The starting design is a helical minibinder of 86 residues, modelled with its first helix lying against a DUF3263 domain-containing protein from Mycobacteriales.

Target sequence: MPGLHPSSPAGEHSEETLTAEAVRMLDFARRWAPFGGGDAEDIFTSFGISSQRFFLRVQQLLAEHPSAVPNPAARSRLAAVCADRLQHPDPTGRPAPQAFIT

Starting binder sequence: SREELKAKLEELLVALIILKYHFDRKGPNKNGEEHIMEESANIIKEFGEIKAVKEVLTELYYVVKNQEYDKVPEMIEKLKELIKSV

The two are predicted to dock like this:
């Protein structure tokens, strides 16, 4: 029974609860979504991660916890911003040539 | 309802603060400007019978539309006062 630990007898088996940092990430992203999601510098200052990792995490959180952004228009906007930011990574978004390393 | 209005005004205030922050570092943000204008118009449509709401948000709408960023700090304070009054 891999999912059941002796220290967790309670019936909190439905969805994972959001951590405080996940809530902070969702709040930041929701508030900045109308502006394009926020700059990589501000994201790094606030969360210590790259914008790519940030938007991957926000996209995952939104999929797992849609009620965290209950307004459908805001949720759609945030999802669209995540998709856009992940398609157009930070300023170096072009891959290096395969032979470039040496 | 009054709680609904207050919540909408508070979200609009946050958006306006972000617009100012963005402007100070990177300049205008067209999507952010359009969002604030749309939300101002929507709140006026639903709650514009309240004179202070109509007056403050109409001024905000045109300050943003005309890109009068020098007036944005004043609008932030007026919006804070409006939120206190509802």

Along that helix, the binder's E11 forms a salt bridge with the target's R30, V14 rests on R31, I18 meets R31, W32 and F35, and L19 lies against F35. The binder's Y21 covers the target's W32 and D42, hydrogen bonding to the latter. In the following loop, N29 touches the target's F35 and hydrogen bonds to its backbone, while H35 in the binder's second helix leans on the target's P34. All structures and effects on binding described here come from computation, not experiment.

The first mutant changes the binder's E to M at position 11 and I to V at position 18, and predicted affinity falls sharply. No reliable bound arrangement emerges. Methionine cannot pair with the target's R30, and valine offers less surface to R31, W32 and F35, so either change could be responsible.

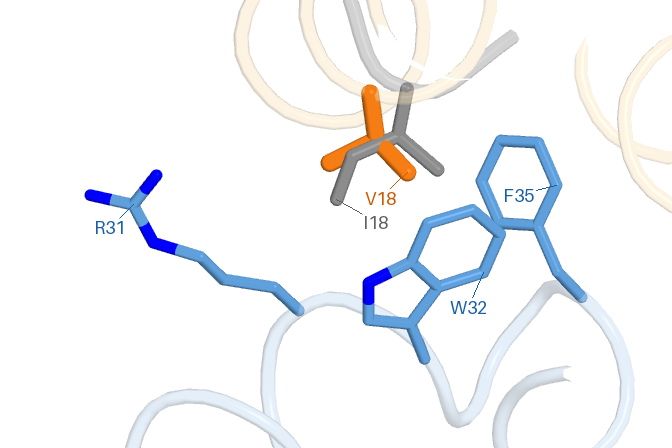
I to V at position 18 beside the target's R31, W32 and F35, with the old side chain gray, the new one orange and target residues blue. Throughout, dashed lines are the polar contacts of just the one model drawn; the description keeps to bonds found in a majority of the models.

Changing A to K at position 7 leaves predicted affinity about level. Neither side chain makes a lasting contact with the target, and the starting design is retained.

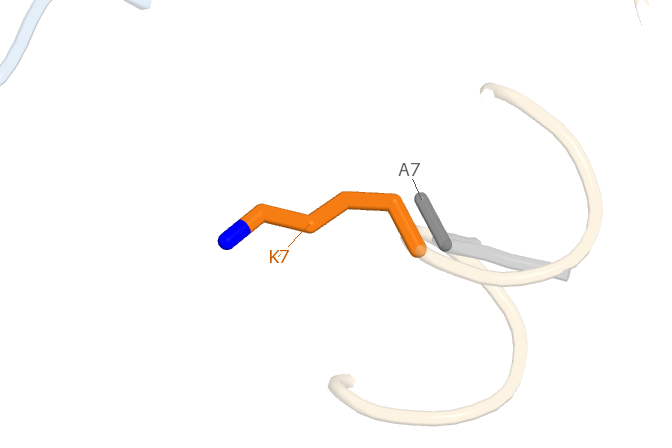
A to K at position 7, with no target residue near enough to be drawn.

With V to I at position 14, predicted affinity rises. Both residues lie against the target's R31, but isoleucine's extra carbon probably covers more of the arginine's nonpolar stem. This mutant becomes the best design so far.

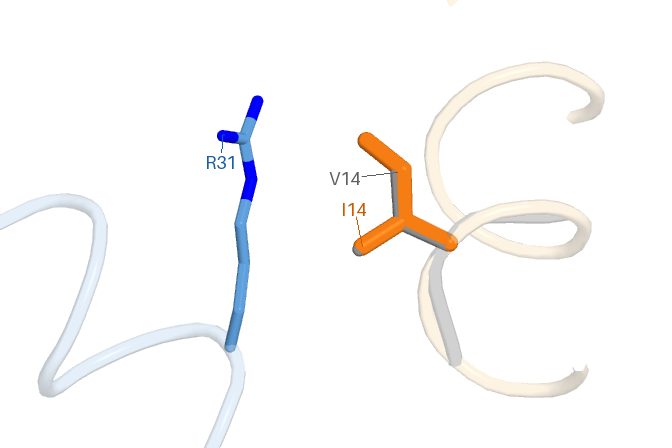
V to I at position 14 next to the target's R31, with the old binder overlaid on the new pose.

Combining I to A at position 14 with I to T at position 18 brings a large fall in predicted affinity. Alanine loses hold of the target's R31, while threonine keeps the neighbors of position 18 and adds a hydrogen bond to R31. The binder shifts: its H22, K26 and N31 find new contacts, but E11 loses its salt bridges to the target's R30 and R31, and Y21 its hydrogen bond to D42. Shrinking both side chains may remove the support that positions the helix.

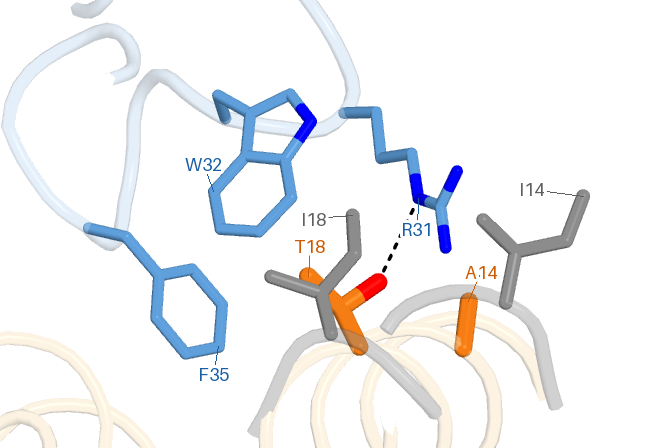
I to T at position 18 and I to A at position 14, with the target's R31, W32 and F35.

Predicted affinity falls steeply for N to L at position 29. Leucine reaches the target's W32 as well as F35, but its side chain cannot make asparagine's hydrogen bond to the F35 backbone. The binder moves, bringing its A15 and H35 onto F35 while drawing L19 off it and separating E11 from R31. The added nonpolar contact seems to cost a better overall fit.

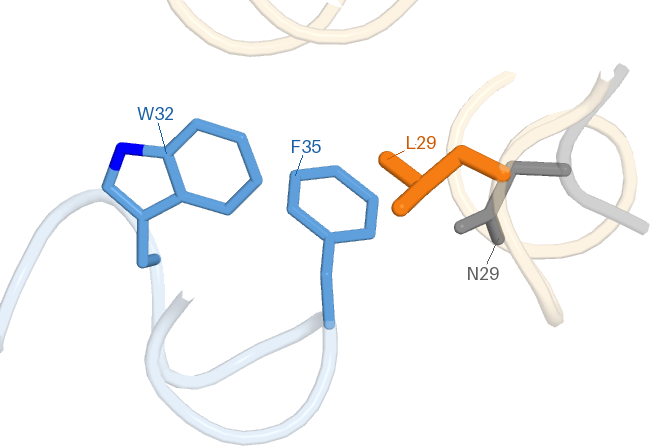
N to L at position 29 near the target's W32 and F35, with the old binder overlaid on the new pose.

For K to F at position 8, predicted affinity falls. Neither residue engages the target steadily. Elsewhere the binder's R25 pairs with the target's D42 and K26 touches D39, gains that do not explain the decline.

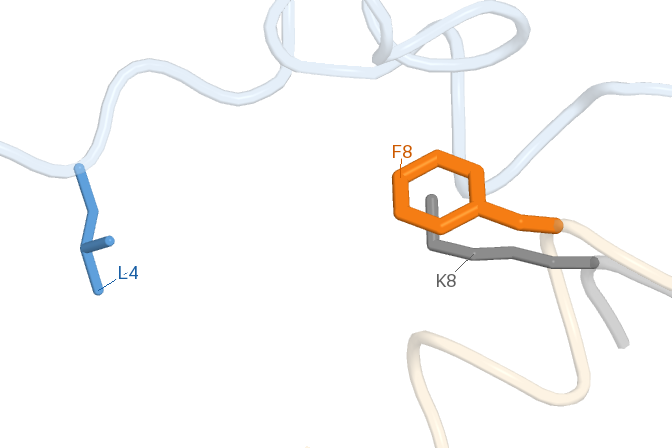
K to F at position 8, shown with the target's L4.

The next mutant carries L to S at position 19 and K to P at position 51, and its predicted affinity rises. Serine still touches the target's F35, while position 51, in the third helix, has no stable target contact before or after. A backbone-to-backbone hydrogen bond appears between the binder's G32 and the target's P34. A smaller residue at 19 might let the loop settle closer, or proline might act through the fold; their effects cannot be separated. Both changes are carried forward.

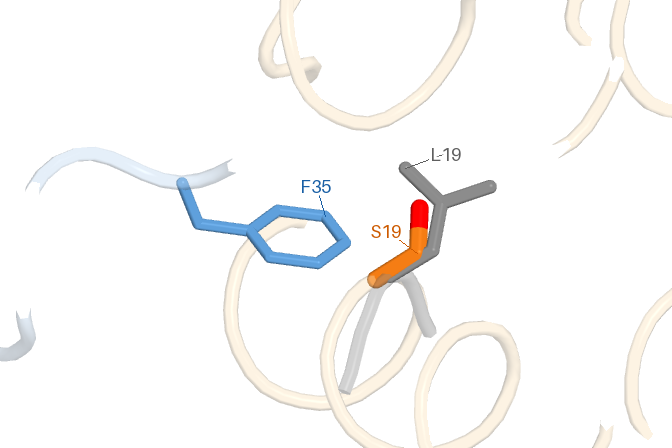
L to S at position 19 beside the target's F35.

When E changes to W at position 11, predicted affinity falls a long way, and the binder has no dependable placement. Glutamate pairs with the target's R30 and R31, and a bulky, neutral ring presumably cannot replace that attraction.

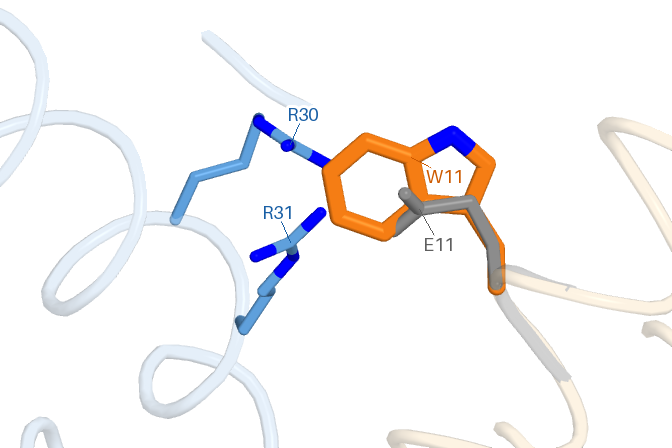
E to W at position 11 near the target's R30 and R31, with the mutant overlaid on the earlier design's pose.

I to S at position 18 produces a severe fall in predicted affinity, leaving the bound geometry uncertain. Isoleucine sits against the target's R31, W32 and F35 together. Serine is probably too small and polar to fill that space, and here the loss belongs to position 18 alone.

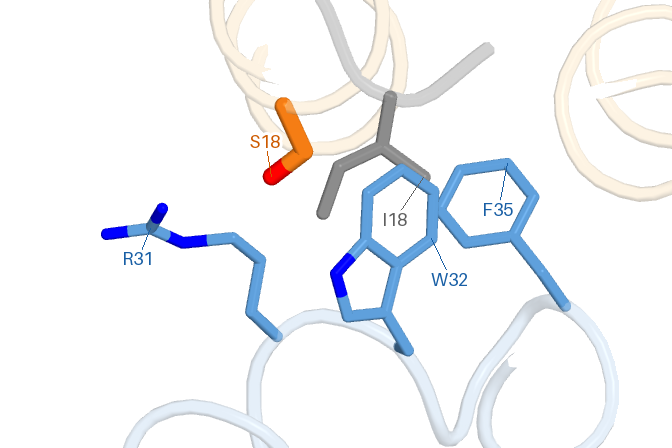
I to S at position 18 among the target's R31, W32 and F35.

With A to R at position 15 and S to Q at position 19, predicted affinity falls heavily and no convincing complex forms. The original alanine grazes the target's F35 and the serine rests on it. Longer side chains may crowd that ring, and arginine adds positive charge near an arginine-rich surface, but neither change is tested alone.

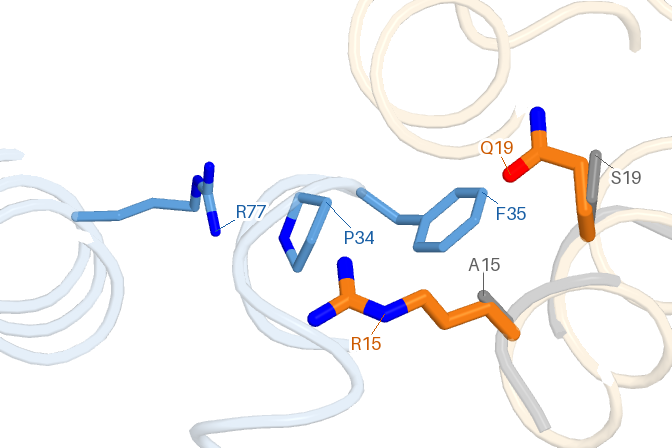
A to R at position 15 and S to Q at position 19 with the target's P34, F35 and R77, the mutant overlaid on the earlier design's pose.

A large fall in predicted affinity follows I to E at position 36. Both residues only brush the target's F35, and the binder gains contacts from H22 to F35 and from R25 to D39. These do not account for the result. One possibility is that a charge disturbs nonpolar packing around the binder's second helix.

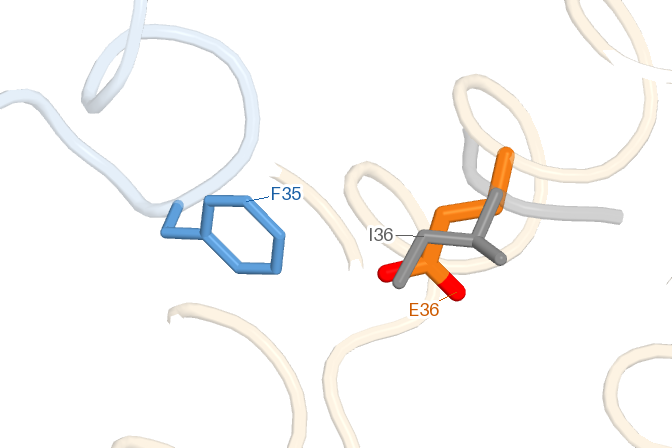
I to E at position 36 near the target's F35.

Changing E to D at position 11 makes predicted affinity fall. Aspartate keeps the salt bridge to the target's R30 but loses the one to R31. The charge is the same, so the shorter reach is the likely cause.

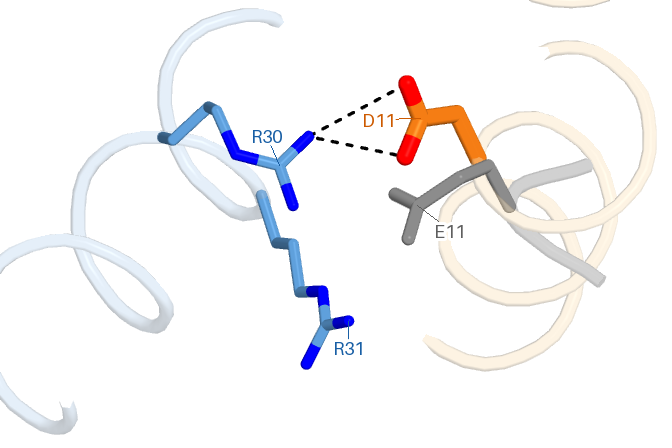
E to D at position 11 with the target's R30 and R31.

Predicted affinity rises with H to Y at position 22. Histidine has no persistent target contact, whereas tyrosine lightly touches the target's W32 and F35. The larger ring may extend the nonpolar interface, though such faint contact is only a partial explanation. This is now the best design so far.

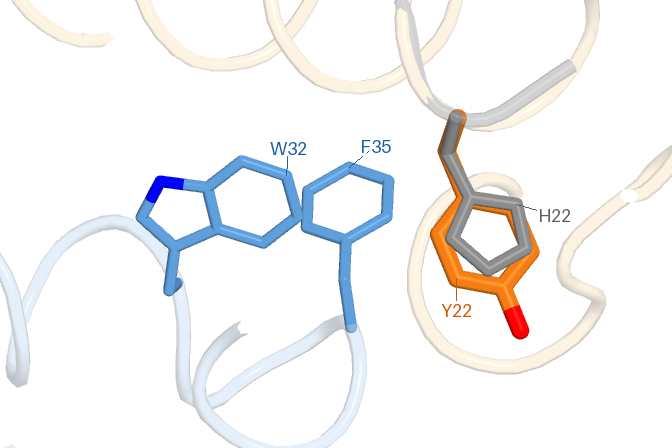
H to Y at position 22 beside the target's W32 and F35.

For I to L at position 18 together with N to Q at position 29, predicted affinity falls. Leucine still meets the target's R31, W32 and F35, and glutamine, like asparagine, touches F35. With the partners unchanged, altered branching at 18 or added length at 29 may be spoiling the detailed fit.

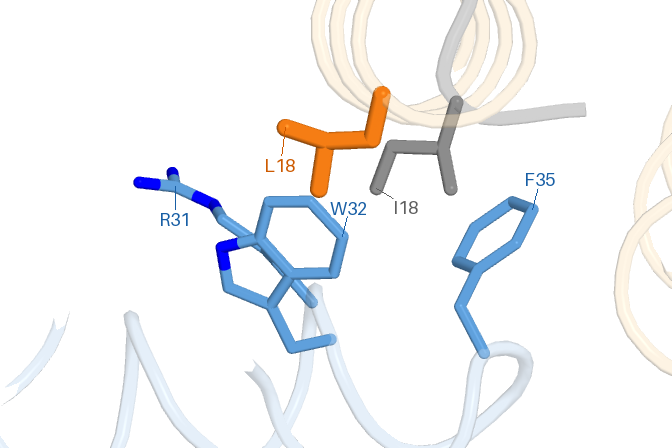
I to L at position 18 with the target's R31, W32 and F35.

E to Y at position 11 sends predicted affinity far down. The salt bridges to the target's R30 and R31 give way to glancing contacts with R30, P34 and R77. As with tryptophan, an aromatic ring appears to be a poor substitute for negative charge.

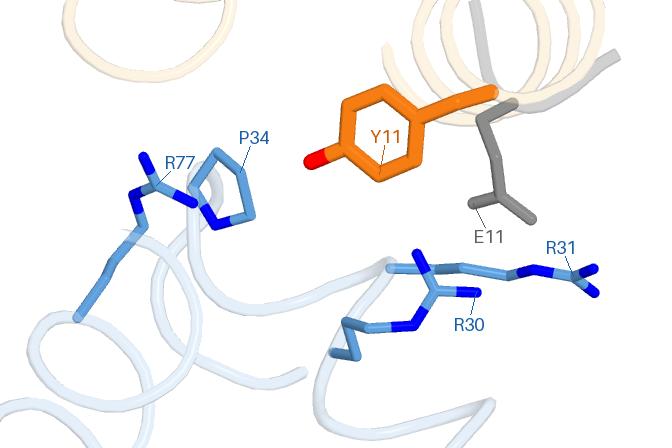
E to Y at position 11 with the target's R30, R31, P34 and R77.

With I to L at position 14, predicted affinity falls, although the contact with the target's R31 remains. The two residues are isomers, which suggests that shape matters here as well as size.

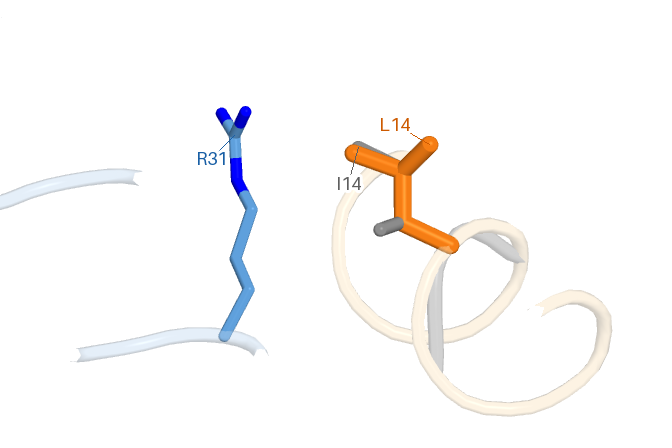
I to L at position 14 next to the target's R31, with the old binder overlaid on the new pose.

Y to F at position 21 makes little difference to predicted affinity and is not kept. The ring stays on the target's W32 but loses its contact and hydrogen bond with D42. Meanwhile the binder's R25 forms salt bridges with D39 and D42, and Y22 settles onto F35, perhaps compensating.

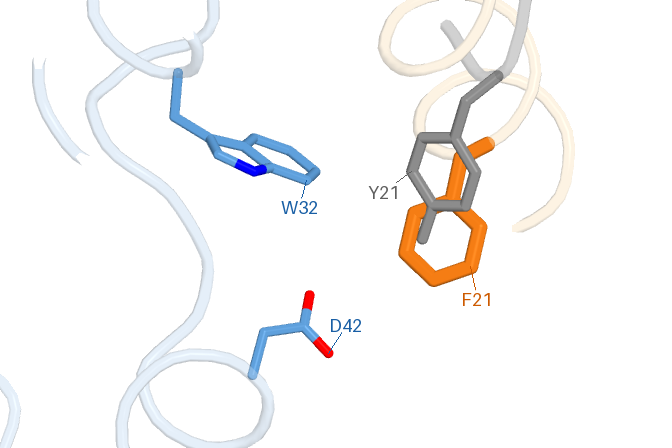
Y to F at position 21 with the target's W32 and D42.

Changing K to E at position 26 causes a steep fall in predicted affinity. In the best design so far, this lysine forms a salt bridge with the target's D39. Glutamate makes no lasting contact and is probably repelled by the aspartate.

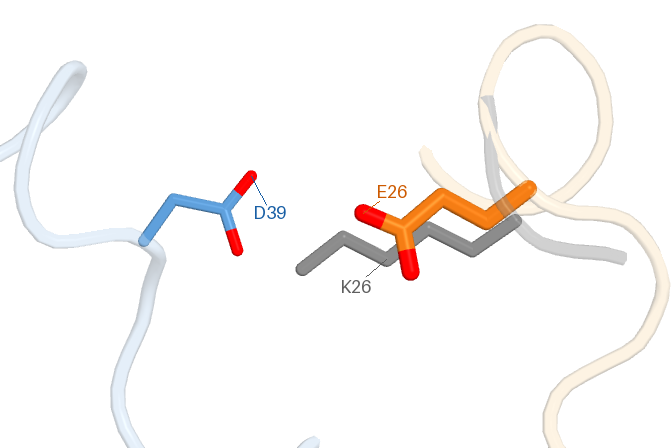
K to E at position 26 near the target's D39.

The best design overall carries V to I at position 14, L to S at position 19, H to Y at position 22 and K to P at position 51. Its predicted affinity is far above that of the start, and its interface is modelled with confidence.

Final binder sequence: SREELKAKLEELLIALIISKYYFDRKGPNKNGEEHIMEESANIIKEFGEIPAVKEVLTELYYVVKNQEYDKVPEMIEKLKELIKSV

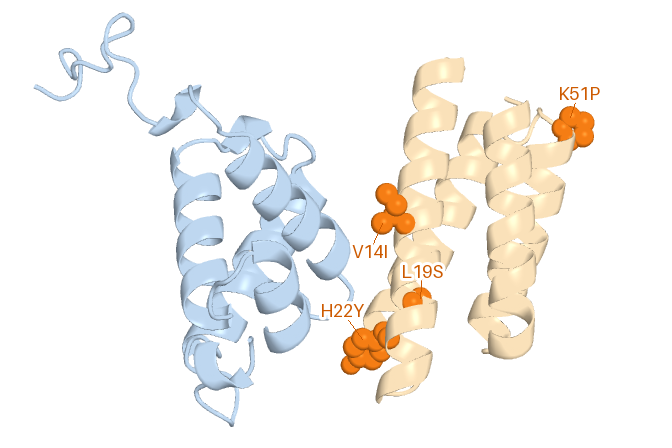
The final complex, with the target pale blue, the binder pale orange and side chains that differ from the start as orange spheres.

On this target, the predictions favor a nonpolar center flanked by complementary charges. The binder's position 11 wants glutamate, long enough to reach the target's R30 and R31, and position 26 wants a positive side chain such as lysine facing D39. Between them, isoleucine is preferred at 14 against R31, and at 18 against R31, W32 and F35. Position 21 suits an aromatic ring on W32, with the hydroxyl optional, and tyrosine beats histidine at 22.

Around the target's P34 and F35, the favored arrangement keeps the binder's small A15 and S19, although the evidence for each comes from paired changes. It also keeps N29 against F35, and G32 and H35 against P34. The predictions argue against removing or reversing the flanking charges, shrinking the central isoleucines, and placing phenylalanine at 8, leucine at 29 or glutamate at 36.